The surface this nanobody covers is a largely nonpolar patch, formed by a helical stretch and the neighboring strands of a GIY-YIG domain-containing protein from Acidobacteria bacterium RIFCSPLOWO2_12_FULL_59_11. Every structure and binding outcome described here is a computer prediction, not a measurement.

Target sequence: MLTLAKGIGPPSSGIYALYHEEQLVYIGKASKGTTKSKRTLRSRLNEHCTKIDKRQNISCEMMQCRYLVFNSEWWVFAAEYALMAHYRPEWNESGFGSKTPGKGRPGTGRVSRWDDLFPRKP

Starting nanobody sequence: QVQLVESGGGSVQAGGSLRLSCAASGSTSGILVYGWFRQAPGKEREGVAALVVSDGKTYYANSVKGRFTVSLDNAKNTVYLQMNSLKPEDTALYYCAALDARSFLRGLRNYFSYWGQGTQVTVSA

Co-folded model of the target and the binder:
């Protein structure tokens, strides 16, 4: 199990898991998609690390991660779907990982359970 | 531990059909996804089809969509690949694979996948 940090993971497609306090809290995927895609394991884990470091009561270095590299885009979708359905990780259901405007604009009237646990830094 | 055994491969003329079987045995209750992969000589292994055990959701490579169908008989722990309208380009060694929930949690290695030995499909023009 790896400590979460910028630059962790390969520039490839795959599935990853995030751990906080030794609990599985999030399952996500990275698939390359179109030419605009920066959806590699590295880029996705970087995005999460950046998001977490903007919050109170948590930091990127308090997180652990695991990942599996998949070469097939559609297999990544099937595996992520099935793993999320099986484990139901709390952060998948509490607003973490969303890229909605509320994530980049505080005060949009949408406060997820994740946002309540980990408020933005002043 | 899970064992996967493929069968049903063979030689067929273009336009024909074959049905591959993959019998799963052992600790199969933890399997979340069954998949079919293939590898032609000189090419990288590619995914063909996948089935999610919990709800039967299926996924296909674009090259086989509309021609191949993956299905599961839960009672027999057997996954099938029905291959219709076969083309010479479908010639390959076909592998069954399974994603196990427990293997995913154990590490970043290939613990989540079990693989069969493969069954050869040859499609002549």
């Amino acid at each position: 199990m790896l400590t979460l940090a910028k630059g962790i993971g390969p520039p490839s497609s795959g599935i990853y898991a995030l751990y906080h306090e030794e609990q599985l809290v999030y399952i996500g995927k990275a698939s390359k998609g179109t030419t605009k895609s920066k959806r590699t394991l590295r880029s996705r884990l970087n995005e999460h690390c950046t998001k977490i470091d903007k919050r109170q009561n948590i930091s990127c270095e308090m997180m652990q991660c695991r990942y599996l590299v998949f070469n097939s885009e559609w297999w990544v979708f099937a595996a992520e779907y099935a793993l999320m359905a099986h484990y139901r990780p709390e952060w998948n259901e509490s607003g973490f990982g969303s890229k909605t405007p509320g994530k980049g604009r505080p005060g949009t009237g949408r406060v997820s359970r994740w946002d309540d646990l980990f408020p933005r830094k002043p | 531990q899970v064992q996967l055994v493929e069968s049903g491969g063979g030689s067929v003329q273009a336009g024909g059909s074959l049905r591959l079987s993959c019998a799963a045995s052992g600790s199969t209750s933890g399997i979340l996804v069954y998949g079919w992969f293939r590898q032609a000589p000189g090419k990288e292994r590619e995914g063909v089809a996948a089935l999610v055990v919990s709800d039967g959701k299926t996924y296909y490579a674009n090259s086989v969509k509309g021609r191949f169908t993956v299905s599961l008989d839960n009672a027999k722990n057997t996954v099938y690949l029905q291959m219709n309208s076969l083309k010479p380009e479908d010639t390959a060694l076909y592998y069954c694979a399974a994603l196990d929930a427990r293997s995913f949690l154990r590490g970043l290695r290939n613990y989540f996948s079990y693989w069969g030995q493969g069954t050869q499909v040859t499609v002549s023009a």

Numbering runs sequentially along each chain rather than by an antibody scheme. The nanobody's CDR1, CDR2 and framework lie against the target's helical residues from Trp74 to His86, while CDR3 reaches from the helical face to the strands carrying Ile15 and Leu68. All substitutions are in the nanobody, and each variant is compared with the template, the best design up to that point.

The variant p.Tyr59Trp/p.Arg102Gly scores about level with the template. In CDR2, Tyr59 rests on the target's Trp74, Phe77 and Ala78, and the larger tryptophan exchanges Phe77 for Tyr81. In CDR3, Arg102 only grazes target Tyr87, and glycine makes no lasting contact. Nanobody Ala101 also stops packing against Tyr87. The changes may offset one another, and neither is kept.

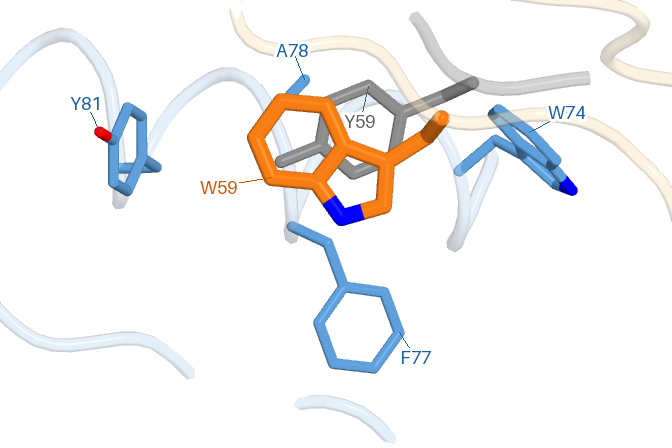
Position 59 in p.Tyr59Trp, with the old side chain gray, the new one orange, and target Trp74, Phe77, Ala78 and Tyr81 blue. Here and below, any dashes link polar atoms that lie close in one sampled model; only those that persist from model to model count as bonds in the text.

With p.Phe104Arg, predicted affinity falls. This CDR3 phenylalanine sits between strands and helix, against the target's Ile15, Tyr16, Ala17, Leu68 and Leu83. Arginine retains only Leu68, and neighboring Leu105 loses its hold on target Arg66 and Tyr87. A charged group is probably a poor replacement for a ring in so nonpolar a hollow.

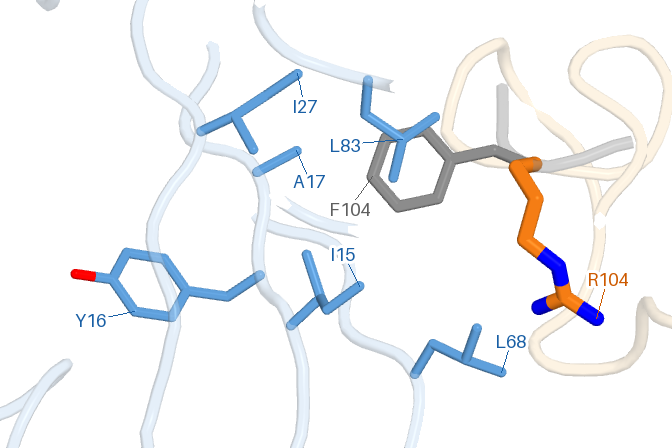
The p.Phe104Arg substitution among target Ile15, Tyr16, Ala17, Ile27, Leu68 and Leu83.

For p.Arg106Ser, the calculation shows little change. Arg106 in CDR3 forms a backbone hydrogen bond with target Arg66, whereas serine hardly reaches that residue. Neither the bond nor the long side chain seems to count for much, and the template stays as it is.

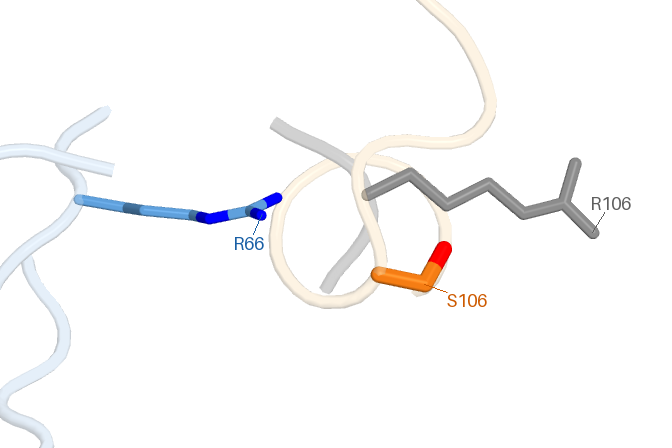
The p.Arg106Ser substitution beside target Arg66.

The pair p.Val52Tyr/p.Ala101Leu is computed to be favorable. In CDR2, Val52 touches the target's Tyr81 and Ala82, and tyrosine extends the contact to Ala78. In CDR3, Ala101 lies against target Tyr87 and forms a backbone hydrogen bond with it, while leucine packs on Ala79 and Leu83 instead. Nanobody Ala97 and Leu99 gain contact with target Trp75, though some packing is lost elsewhere. Alanines leave shallow spaces on a helix that larger side chains could plausibly fill, but the credit cannot be divided here. Both substitutions enter the template.

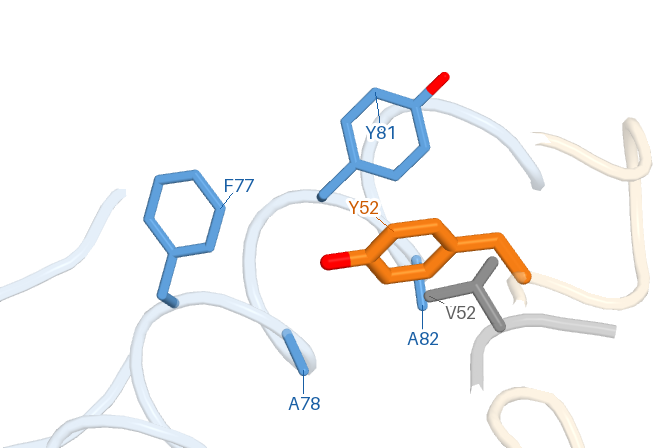
The p.Val52Tyr substitution with target Phe77, Ala78, Tyr81 and Ala82.

The variant p.Phe104Leu scores below this template. Phe104 now packs against the target's Ile15, Arg66, Tyr67, Leu68 and Leu83, with a backbone hydrogen bond to Arg66. Leucine reaches the same residues and Ala17 too, but lacks the bond. Nonpolar character alone seems insufficient, perhaps because a broad, flat ring fills the hollow better.

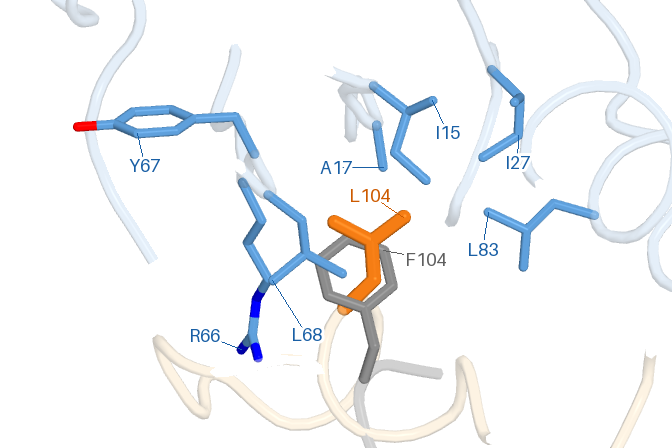
The p.Phe104Leu substitution among target Ile15, Ala17, Ile27, Arg66, Tyr67, Leu68 and Leu83.

The calculation strongly disfavors p.Leu99Phe. Leu99 in CDR3 fits against the target's Trp75 and Ala79, and phenylalanine keeps only Trp75. The rigid ring may be unable to settle as close to the helix as a branched leucine does, so extra bulk yields less packing.

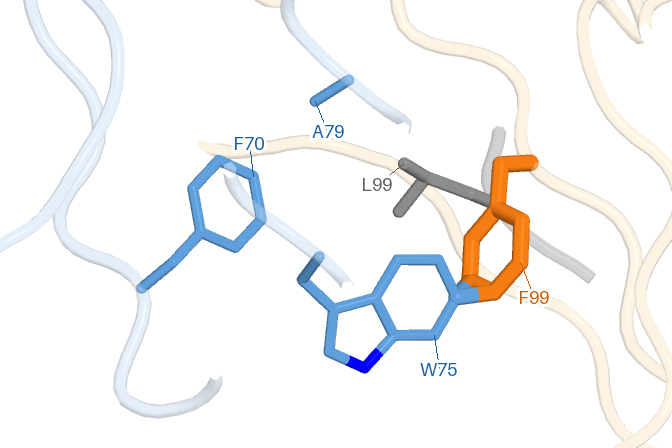
The p.Leu99Phe substitution near target Phe70, Trp75 and Ala79.

Predicted affinity drops with p.Leu105Ser. This CDR3 leucine covers the target's Leu83 and Tyr87. Serine stays against Tyr87 and hydrogen-bonds to it, but gives up Leu83. The new bond apparently does not repay the lost nonpolar contact, since water can satisfy an exposed hydroxyl just as well.

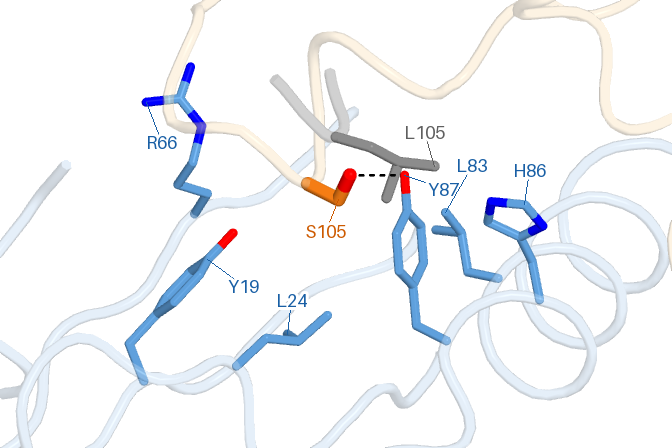
The p.Leu105Ser substitution with target Tyr19, Leu24, Arg66, Leu83, His86 and Tyr87.

The substitution p.Gly107Pro is computed to be unfavorable. Glycine and proline at this CDR3 position both merely brush target Arg66, and the variant even adds packing by nanobody Leu32 and Phe104, so the contacts do not explain the result. Glycine can adopt backbone angles closed to other residues, and the loop may depend on that freedom.

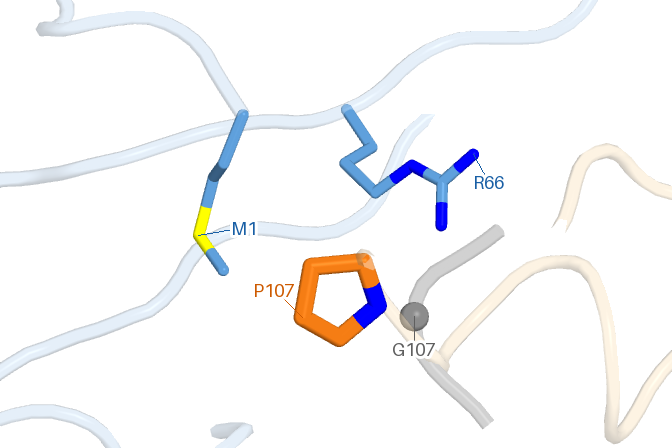
The p.Gly107Pro substitution near target Met1 and Arg66.

With p.Leu101Asn, predicted affinity falls sharply. Leu101 lies on the target's Ala79 and Leu83, but asparagine leaves them to hydrogen-bond with His86 and, through the backbone, Tyr87. Farther away, nanobody Asp55 loses its hydrogen bond to target Tyr81. Polar bonds again seem a poor trade for covering a nonpolar patch. This supports leucine at 101 without showing how much of the earlier gain it supplies.

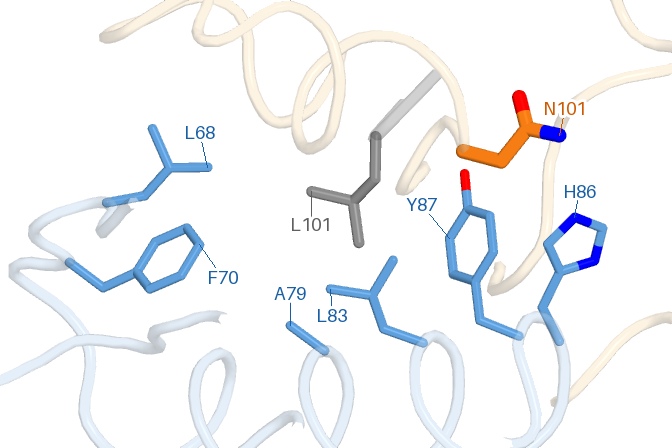
The p.Leu101Asn substitution with target Leu68, Phe70, Ala79, Leu83, His86 and Tyr87.

The double variant p.Leu105Asp/p.Gly107Asp scores far below the template. Like serine, aspartate at 105 keeps target Tyr87 and loses Leu83. Asp107 gains no real contact with target Arg66 despite their opposite charges, and the bond from nanobody Asp55 to target Tyr81 disappears. A charge beside nonpolar surface and the loss of glycine could each be costly.

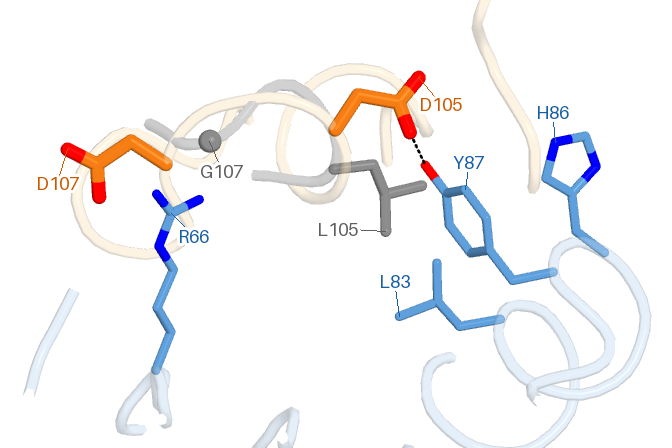
The p.Leu105Asp/p.Gly107Asp substitutions with target Arg66, Leu83, His86 and Tyr87.

The combination p.Gly107Ile/p.Tyr111Phe is strongly disfavored by the calculation. Ile107 gains a backbone hydrogen bond to target Arg66, which glycine scarcely touches. Tyr111, also in CDR3, packs against the target's Leu68 and Phe70, whereas phenylalanine only skims Leu68. Removing the hydroxyl or replacing the glycine may shift the loop, and the two effects cannot be separated.

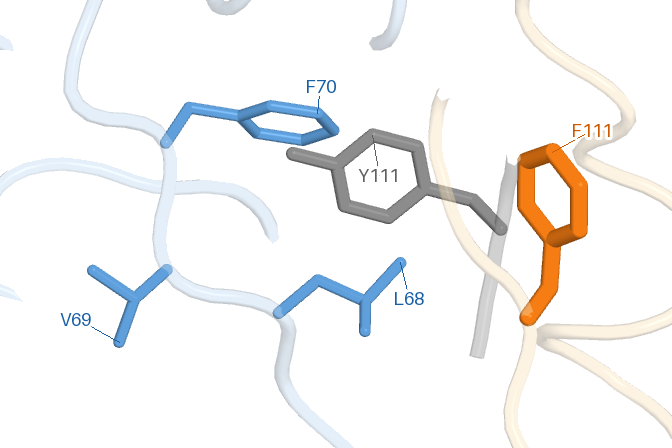
The p.Tyr111Phe substitution beside target Leu68, Val69 and Phe70.

For p.Phe104Lys, the computed outcome is very unfavorable. The variant has no reliably predicted binding position, so its contacts cannot be compared with those of phenylalanine around target Ile15, Leu68 and Leu83. The result is consistent with the arginine variant in suggesting that this hollow accommodates positive charge poorly.

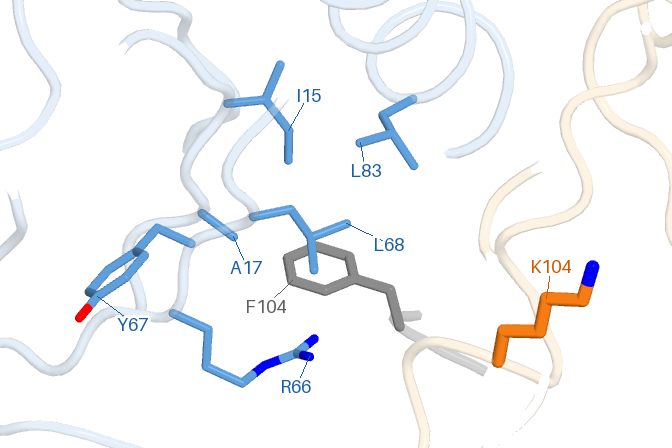
The p.Phe104Lys variant laid onto the template's pose, with target Ile15, Ala17, Arg66, Tyr67, Leu68 and Leu83.

Predicted affinity falls steeply with p.Ser54Leu/p.Leu99Thr. In CDR2, Ser54 is barely within reach of the target's Ala85 and His86, and leucine packs on His86. Thr99 touches target Phe70 and Trp75 and hydrogen-bonds to the latter, but loses Ala79. Nanobody Tyr52 also slips off target Ala78. Both replacements of Leu99 give up Ala79, which suggests that this contact matters, although Leu54 may share the blame here.

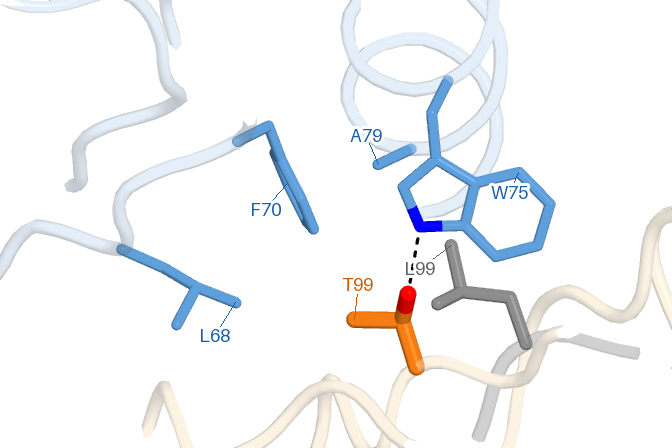
The p.Leu99Thr substitution with target Leu68, Phe70, Trp75 and Ala79.

The calculation favors p.Leu108Asp. Leu108 in CDR3 meets the target only through a backbone hydrogen bond to Arg66, and aspartate has no persistent contact at all, so direct contacts do not account for the gain. Aspartate may better suit a position facing water, or be weakly attracted to positive charge on the target. It joins the template.

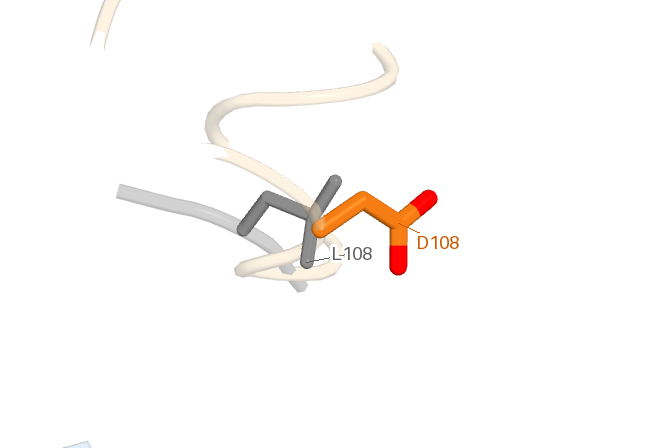
The p.Leu108Asp substitution, with no target residue close enough to be drawn.

The variant p.Arg102Phe/p.Gly107Arg is computed to be highly unfavorable. Arg102 lies at the fringe of the target's His86 and Tyr87, and phenylalanine does no more than graze Tyr87. Arg107 packs against target Arg66, bringing like charges together, and nanobody Val33 loses target Ala82. Repulsion may contribute, but every variant lacking Gly107 scores lower whatever replaces it, which points toward loop shape. Only the proline variant tests that position alone.

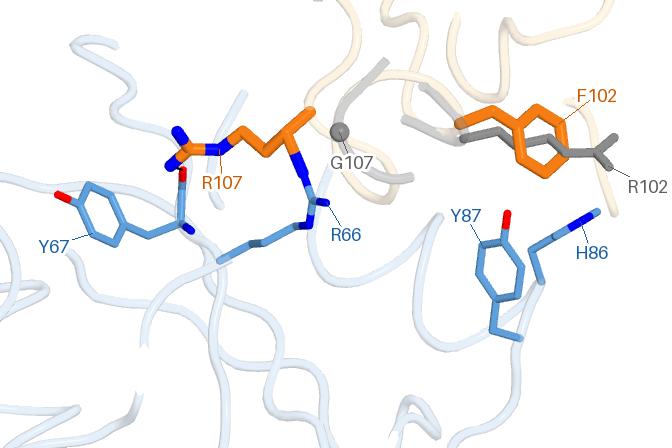
The p.Arg102Phe/p.Gly107Arg substitutions with target Arg66, Tyr67, His86 and Tyr87.

With p.Phe112Leu, the design scores below the template. Both side chains at this CDR3 position pack on target Leu68, and nanobody Leu32 gains target Ala82, so no lost partner explains the decline. The ring may cover Leu68 more fully or help brace the loop.

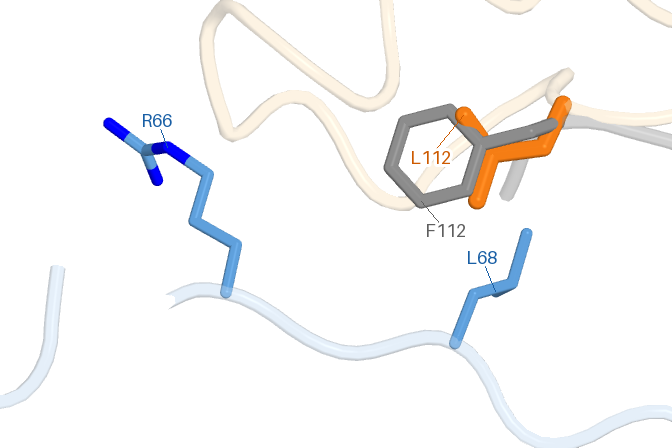
The p.Phe112Leu substitution near target Arg66 and Leu68.

Predicted affinity rises with p.Leu105Ile. In the current template, Leu105 packs against the target's Leu24, Leu83 and Tyr87 and forms a backbone hydrogen bond with Tyr19. Isoleucine preserves all of this, while new packing appears between nanobody Leu32, Asp55 and Arg102 and target Ala82, Tyr81 and His86, respectively. Unlike serine or aspartate, it keeps the site nonpolar, and branching nearer the backbone may seat the loop more snugly. The substitution is retained.

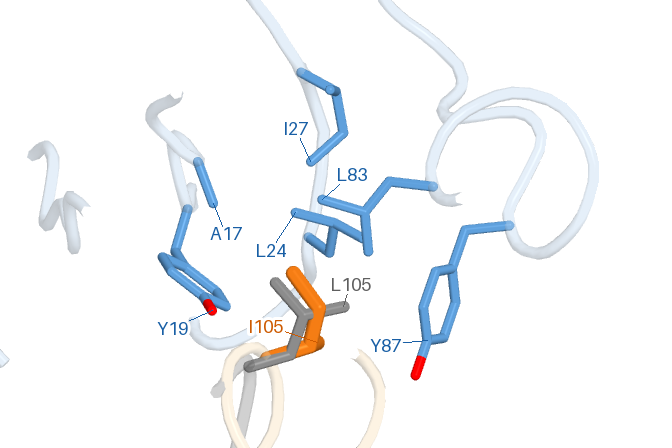
The p.Leu105Ile substitution among target Ala17, Tyr19, Leu24, Ile27, Leu83 and Tyr87.

The best design overall is p.Val52Tyr/p.Ala101Leu/p.Leu105Ile/p.Leu108Asp. It scores far above the starting nanobody, and its interface is predicted with confidence.

Final nanobody sequence: QVQLVESGGGSVQAGGSLRLSCAASGSTSGILVYGWFRQAPGKEREGVAALYVSDGKTYYANSVKGRFTVSLDNAKNTVYLQMNSLKPEDTALYYCAALDLRSFIRGDRNYFSYWGQGTQVTVSA

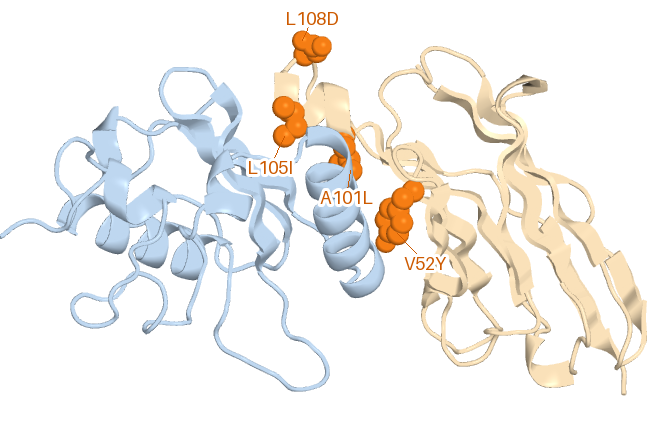
The whole final complex, with the target pale blue, the nanobody pale orange, and side chains that differ from the start as orange spheres.

Against this target, the predictions favor closely fitted nonpolar side chains, especially in CDR3. They prefer phenylalanine at nanobody position 104, in the hollow lined by target Ile15, Ala17, Leu68 and Leu83, and isoleucine at 105, over Leu24, Leu83 and Tyr87. Along the helix they favor leucine at 99, against Trp75 and Ala79, and leucine at 101, against Ala79 and Leu83. Tyrosine at 52 covers target Ala78, Tyr81 and Ala82, though its benefit is seen only together with Leu101. Beside target Leu68, phenylalanine at 112 is preferred to leucine.

Away from this core, the predictions favor keeping glycine at 107 and placing aspartate at 108, and they tolerate serine at 106. They disfavor positive charge or a leucine at 104, an aromatic ring at 99, and polar replacements at 101 and 105, even where these add hydrogen bonds.